Scientist: The target is a response regulator receiver domain-containing protein from Methylocapsa.

Target sequence: MPDKSVVLVVEDEPFVRELIVLELEDAGFEVVTAESGDEAAYILPKMARIDLLLTDIRMPGKVNGWFLADMARCRRPNLPVIYTSGFSPQHDKEVEDSIFLPKPYRAGEVLNALRQLNLREAAV

Starting minibinder: QSYLTLDEFVEEVFDPDFGAGVLLDKKTGDIYIVTKDKRVFNAETDEEVDPDDIDEILRNFSLYLAR

A model of the two together, with the target as the first chain:
Amino acid sequence: MPDKSVVLVVEDEPFVRELIVLELEDAGFEVVTAESGDEAAYILPKMARIDLLLTDIRMPGKVNGWFLADMARCRRPNLPVIYTSGFSPQHDKEVEDSIFLPKPYRAGEVLNALRQLNLREAAV
Amino acid sequence: QSYLTLDEFVEEVFDPDFGAGVLLDKKTGDIYIVTKDKRVFNAETDEEVDPDDIDEILRNFSLYLAR
């Protein structure tokens, strides 16, 4: 069985994406990336395992972070979701039991947020 | 209360940078890919959807996409 938790990171900015991937890998995650919500939505049903969705809210394309989280929760109703944003979003579109991290953020904040979401389950 | 034709659906969901449109059936949780030439594939299996089923899928997706 794989020992690592799997994170899908959805981030369109290449520099931001590379930094968070490196930090999460250093923290022991297996990281899968997508550059848009549309790509993430295509990848998601093919993933054998996902333990965290980390997604921007606003991204290029037709699938934003709100829809992406809804899509993910259809088949995985308890999937931890962390939204990232450079703005103060309205809190009427998020999936239940999710956390917002304002940009800029660090992997330590992601790990802390994931721990809060997984209080009753093993986390990585 | 409106629904979209396949042509209108492609216009609504197709993203030229991704090269396809993404559909969610919120009733089943299934995700579908719509190509530029209006073919529909199940994203999990990559199998093409039976043409007889497309209208039902479009009705379900239309409801959730409008959110």

Colleague: Every structure and change in binding here is a computed prediction, unconfirmed by measurement.

Scientist: Does swapping the binder's aspartate 15 to glutamate make it bind better?

Colleague: No, it is predicted to bind worse. Asp15 sits in a loop near the target's Asp38, a like charge. Glutamate keeps that charge on a longer arm, so repulsion may persist, but the mutant's placement is too uncertain to tell. The starting design remains the parent sequence.

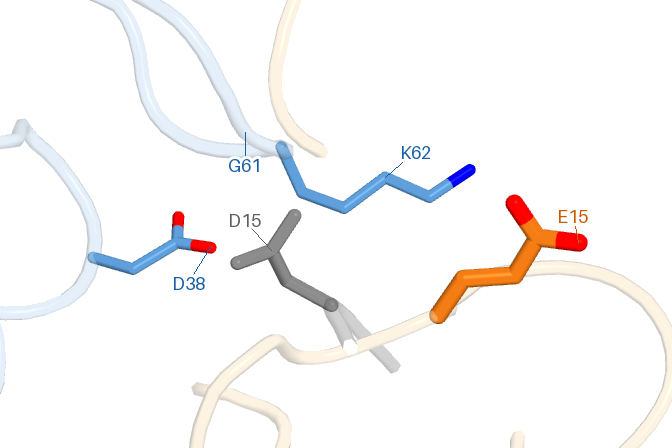
Aspartate 15 to glutamate, with the old side chain gray, the new one orange, and target Asp38, Gly61 and Lys62 blue. Each close-up shows one of several predicted models, with close polar atoms joined by dashes; the text goes by what most predictions agree on, which may be fewer bonds.

Scientist: Tell me what phenylalanine 14 to tyrosine does to affinity.

Colleague: It raises predicted affinity greatly. This loop residue only grazes target Lys62, with or without the added hydroxyl, so its own contacts don't explain the gain. Elsewhere, binder Val22 now meets target Val63, and binder Ala43 meets target Tyr42, which suggests a closer overall fit. Tyr14 joins the parent sequence.

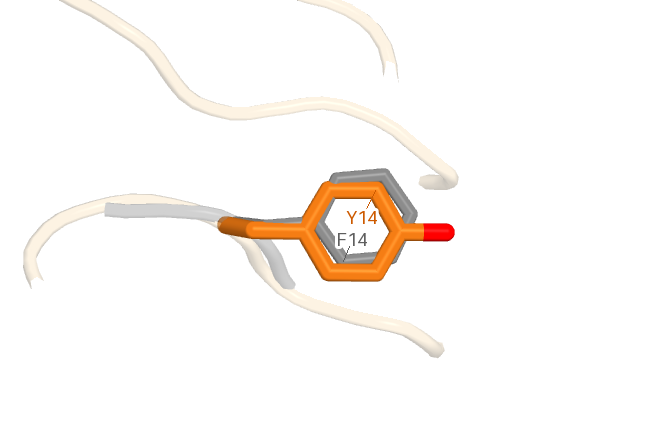
Phenylalanine 14 to tyrosine, with no target residue close enough to draw.

Scientist: Is glutamate 44 to proline enhancing, neutral or detrimental?

Colleague: Strongly detrimental, by prediction. The binder's loop residue Glu44 rests against target Pro45 and forms a salt bridge with target Arg75. Proline removes the charge and restricts the backbone, either of which could hurt, though the mutant has no reliable pose to inspect. Glu44 stays.

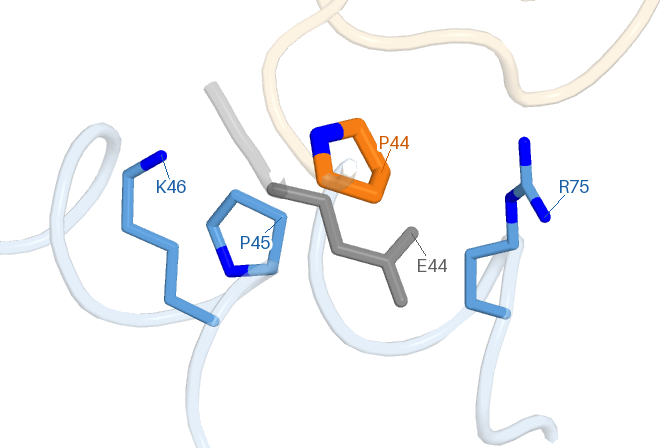
Glutamate 44 to proline, beside target Pro45, Lys46 and Arg75.

Scientist: Does leucine 24 to asparagine undermine what the parent sequence does well?

Colleague: Yes, modelled binding falls sharply. Leu24, on the binder's first strand, nestles against target Phe67, Met71 and Cys74. The new contacts are uncertain, but a polar amide probably suits this greasy patch poorly. Leu24 is kept.

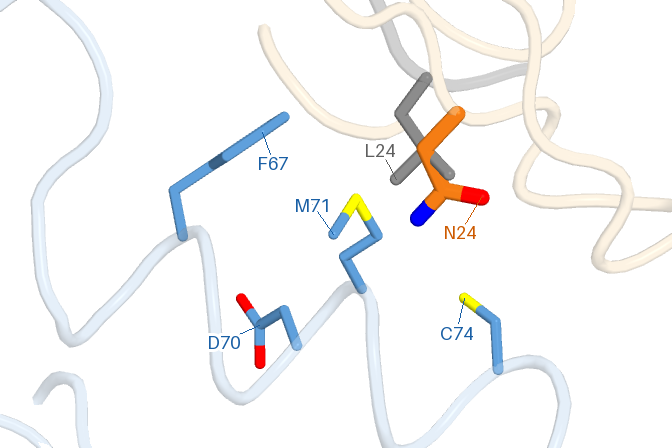
Leucine 24 to asparagine, with target Phe67, Asp70, Met71 and Cys74.

Scientist: Does aspartate 46 to glutamate improve binding?

Colleague: No, it is expected to bind far worse. From a binder loop, Asp46 lies against target Tyr42, hydrogen bonds to it, and pairs with the charge of target Lys46. The mutant cannot be placed with confidence. Since the charge is unchanged, the extra carbon may spoil the spacing. Asp46 stays.

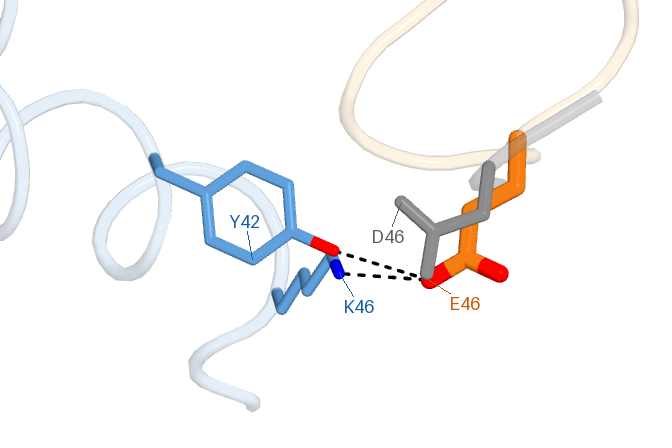
Aspartate 46 to glutamate, beside target Tyr42 and Lys46.

Scientist: What does glutamate 44 to aspartate do to affinity?

Colleague: It lowers computed affinity steeply and leaves the pose unresolved. A shorter acid may struggle to reach target Arg75 while touching target Pro45. Together with the proline mutant, this suggests that shape matters here and charge alone is insufficient. The swap is dropped.

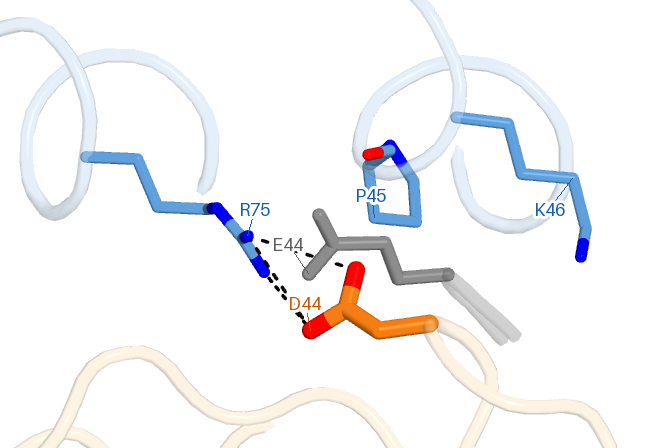
Glutamate 44 to aspartate, with target Pro45, Lys46 and Arg75.

Scientist: How would you classify glutamate 12 to aspartate together with tyrosine 64 to isoleucine?

Colleague: Highly detrimental in the prediction. Glu12, in the binder's first helix, has a backbone hydrogen bond with target Lys62. Tyr64, in its second helix, leans on target Phe67 and Asp70. Aspartate may weaken the helix and isoleucine lacks the broad ring, but with two swaps and no dependable pose, neither can be singled out. Both are discarded.

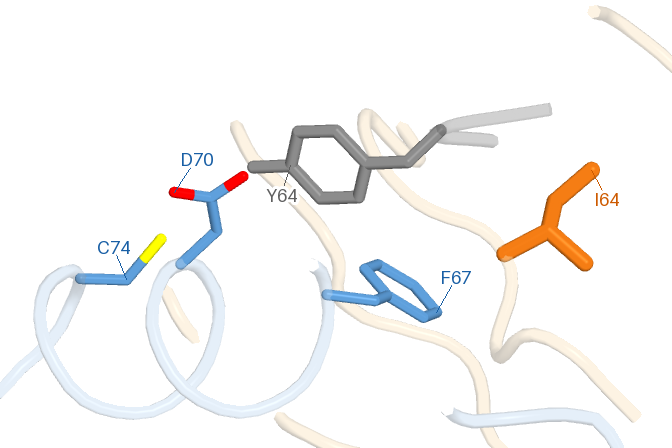
Tyrosine 64 to isoleucine, with the mutant laid onto the parent's pose near target Phe67, Asp70 and Cys74.

Scientist: Do leucine 24 to methionine and alanine 43 to glycine undermine the parent sequence?

Colleague: Yes, predicted binding is much weaker. Binder Met24 still touches target Phe67, Met71 and Cys74. The binder's loop residue Gly43 keeps the backbone hydrogen bond with target Lys46 but loses alanine's contact with target Tyr42. Binder Val22 also lets go of target Asp38 and Val63, and binder Glu44 of target Pro45, while binder Asp15 now touches target Asp38. The fit seems looser, through either swap or both. Neither is kept.

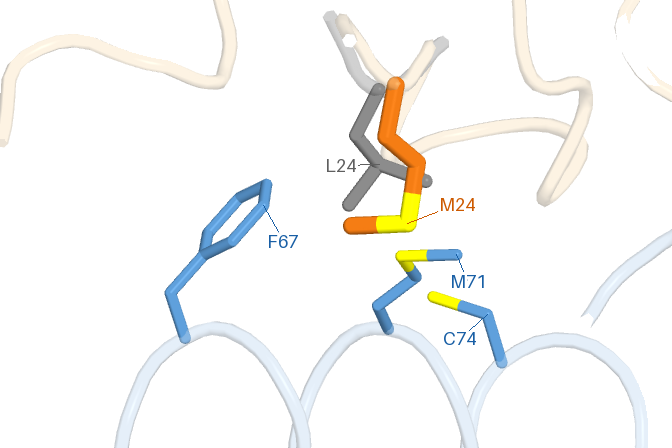
Leucine 24 to methionine, beside target Phe67, Met71 and Cys74.

Scientist: Does valine 13 to isoleucine, with aspartate 30 to glutamine, bind better?

Colleague: No, modelled binding is far worse, with no trustworthy placement. Val13, in the binder's first helix, only brushes target Asp38 and Lys62. Asp30, on its second strand, forms a salt bridge with target Arg75 that neutral glutamine cannot make. That is a plausible cost, though not an isolated one. The parent sequence stands.

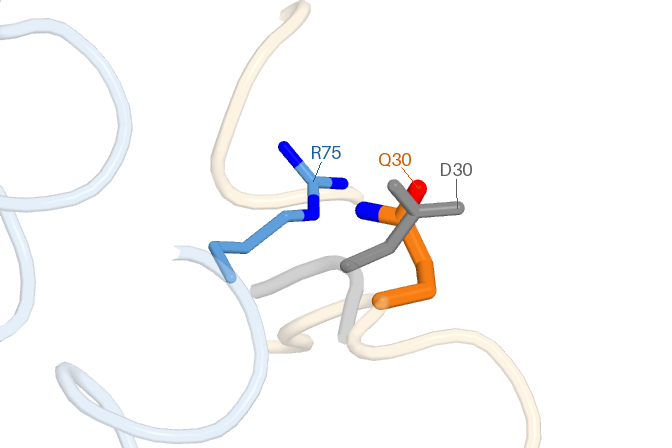
Aspartate 30 to glutamine, beside target Arg75.

Scientist: Tell me what valine 13 to tyrosine and phenylalanine 18 to leucine do to affinity.

Colleague: They lower predicted affinity markedly. Binder Val13 has little contact to lose, whereas the binder's loop residue Phe18 spreads across target Asp38, Glu39 and Tyr42. Leucine may cover less, or the new tyrosine may fit badly; the pose is too doubtful to decide. Neither carries forward.

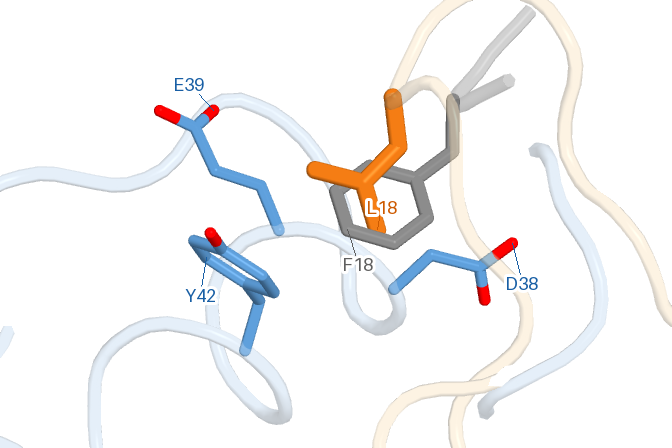
Phenylalanine 18 to leucine, with target Asp38, Glu39 and Tyr42.

Scientist: Glutamate 11 to leucine plus aspartate 30 to glutamate: enhancing, neutral or detrimental?

Colleague: Very detrimental, as computed, and the new contacts are unknown. Glu11, in the binder's first helix, hardly reaches target Lys62. Lengthening binder Asp30 could misalign its bridge to target Arg75, but the leucine could also be responsible. Both are rejected.

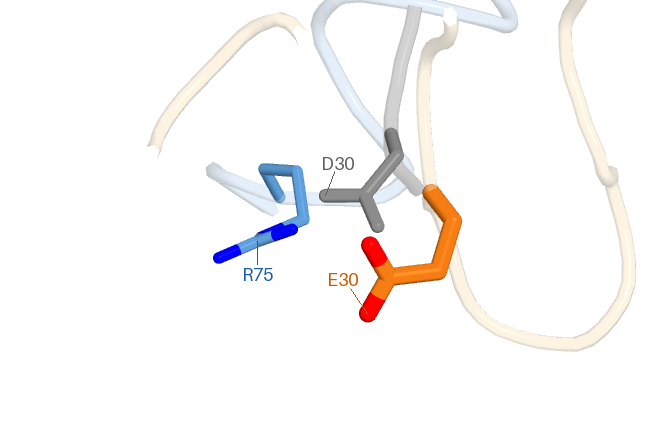
Aspartate 30 to glutamate, beside target Arg75.

Scientist: Do valine 13 to leucine and tyrosine 64 to valine set the parent sequence back?

Colleague: Yes, expected binding drops a long way. Binder Leu13 gains a backbone hydrogen bond with target Lys62, while binder Glu12 loses its own. Binder Val64 retains target Phe67 but no longer reaches Asp70. Binder Ala66 picks up target Lys62, Val63 and Phe67, while binder Phe18 leaves target Glu39 and Tyr42. The new contacts apparently fail to repay the losses, and neither swap stays.

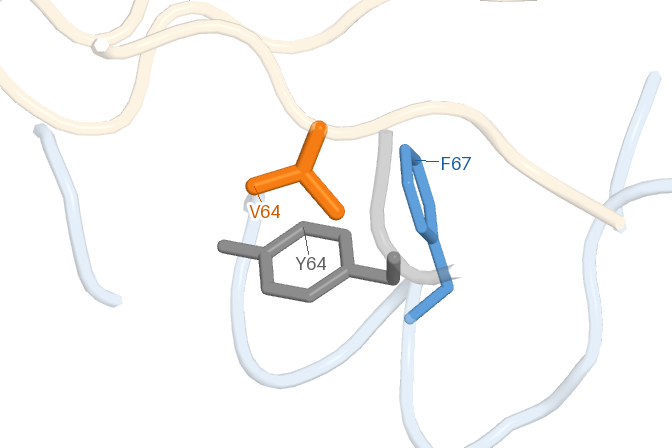
Tyrosine 64 to valine near target Phe67, with the old binder laid onto the new pose.

Scientist: Does leucine 24 to valine help binding?

Colleague: No, it is predicted to bind far worse. Binder Val24 reaches target Met71 but loses target Phe67 and Cys74. It is still hydrophobic, but seems too short to span the patch. Leu24 remains.

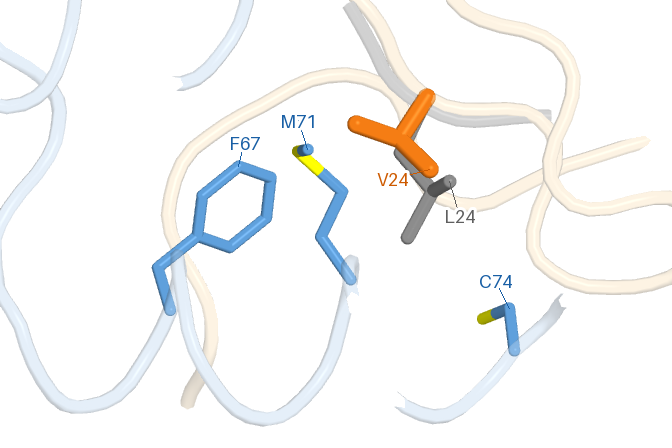
Leucine 24 to valine, with target Phe67, Met71 and Cys74.

Scientist: What happens to affinity with phenylalanine 18 to alanine and glutamate 44 to lysine?

Colleague: Computed affinity plunges, and no clear pose emerges. Alanine removes the ring that covers target Asp38, Glu39 and Tyr42, while lysine puts a positive charge where an acid pairs with target Arg75. Either could account for it. The parent sequence is unchanged.

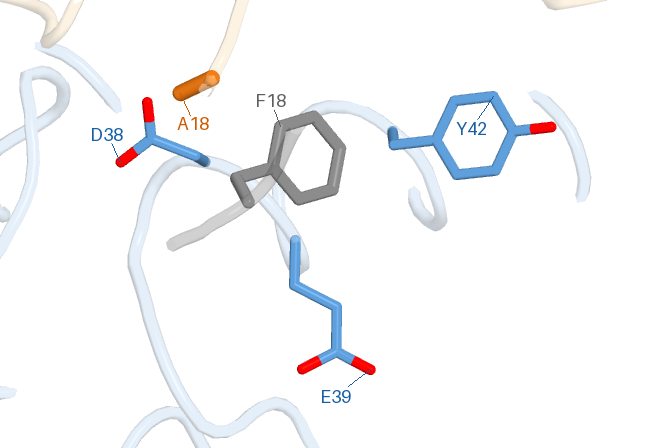
Phenylalanine 18 to alanine, with the mutant laid onto the parent's pose near target Asp38, Glu39 and Tyr42.

Scientist: Classify tyrosine 14 to leucine.

Colleague: Severely detrimental to predicted binding, with an uncertain pose. Binder Tyr14 only skims target Lys62, so direct contact again explains little. Since tyrosine outperforms both phenylalanine and leucine, its ring and hydroxyl may help shape the binder's loop. Tyr14 stays.

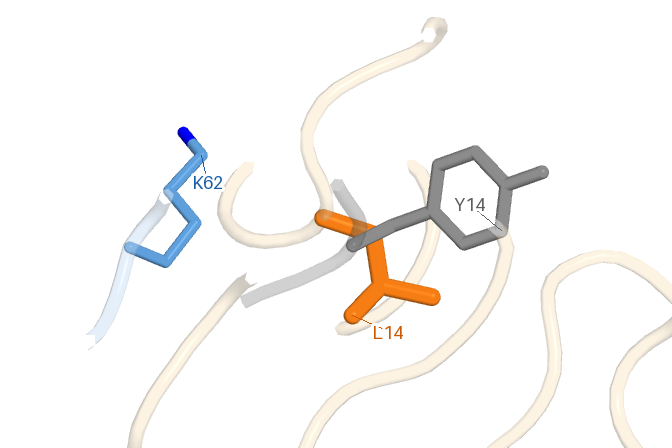
Tyrosine 14 to leucine, with the mutant laid onto the parent's pose near target Lys62.

Scientist: Do alanine 43 to leucine and tyrosine 64 to arginine undermine the interface?

Colleague: Yes, modelled binding is much poorer, and the placement is unreliable. Leucine may crowd the spot where binder Ala43 meets target Tyr42 and Lys46. Arginine could in principle pair with target Asp70, but gives up the aromatic ring against target Phe67. Their effects can't be separated, and both are dropped.

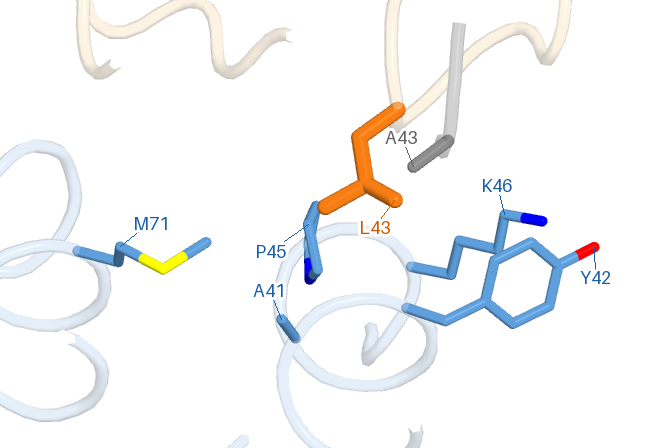
Alanine 43 to leucine, with target Ala41, Tyr42, Pro45, Lys46 and Met71.

Scientist: Does leucine 24 to glutamate make it bind better?

Colleague: No, predicted binding is far weaker. No firm pose is available, but placing a charge against target Phe67, Met71 and Cys74 would probably be costly, because it must shed water without a partner. Leu24 is retained.

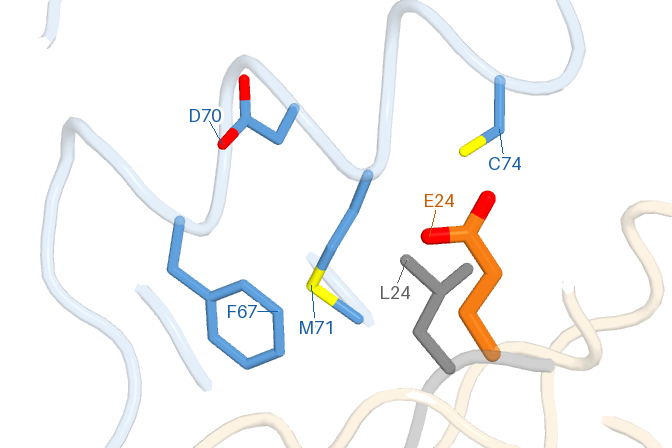
Leucine 24 to glutamate, with the mutant laid onto the parent's pose near target Phe67, Asp70, Met71 and Cys74.

Scientist: Tell me what valine 13 to phenylalanine and isoleucine 33 to leucine do to affinity.

Colleague: They raise predicted affinity greatly. Binder Phe13 only grazes target Lys62, and Leu33, on the binder's second strand, rests on target Tyr42 as isoleucine does. Binder Lys26 gains contact with target Cys74, while binder Phe18 and Ala43 lose theirs with target Tyr42. These shifts don't readily explain the gain, and neither swap can take the credit alone. Both carry forward.

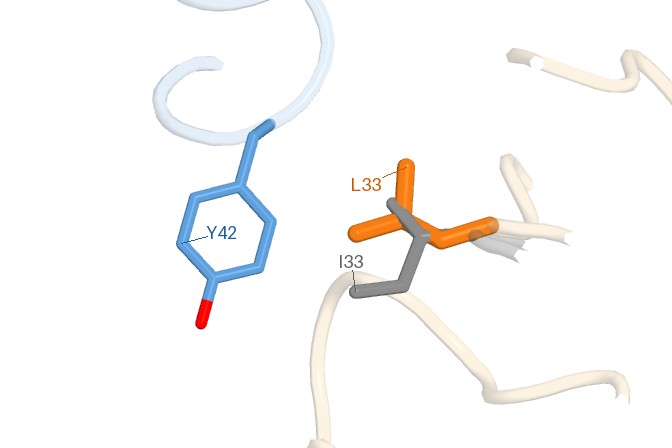
Isoleucine 33 to leucine, beside target Tyr42.

Scientist: Which design is best overall?

Colleague: The one combining valine 13 to phenylalanine, phenylalanine 14 to tyrosine and isoleucine 33 to leucine. It is predicted to bind far better than the start, with a confidently modelled interface.

Final sequence: QSYLTLDEFVEEFYDPDFGAGVLLDKKTGDIYLVTKDKRVFNAETDEEVDPDDIDEILRNFSLYLAR

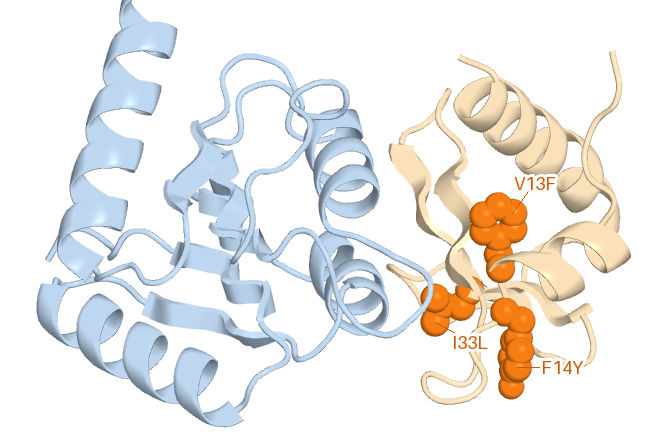
The final complex, with the target pale blue, the binder pale orange, and side chains that differ from the start as orange spheres.

Scientist: So what does this target want from a binder?

Colleague: The predictions favor a closely fitted hydrophobic center. Binder Leu24 spans target Phe67, Met71 and Cys74, supported by binder Val22, Ile31 and Leu33. Aromatic rings flank it: binder Phe18 on target Asp38 and Glu39, and binder Phe61 and Tyr64 on target Phe67.

Around that center, they favor complementary charges, with binder Asp30 facing target Arg75, binder Asp46 facing target Lys46, and binder Arg67 facing target Asp70. Length appears to matter too, with glutamate preferred at binder position 44 and aspartate at 46. They also favor the binder's Tyr14, and its Phe13 paired with Leu33, although those two rings scarcely meet the target.

They argue against short, polar or charged replacements for binder Leu24, proline at binder position 44, and resizing the binder's acids at 15, 44 or 46. Removing the binder's rings at 18 or 64 also looks risky, though that evidence comes only from paired swaps.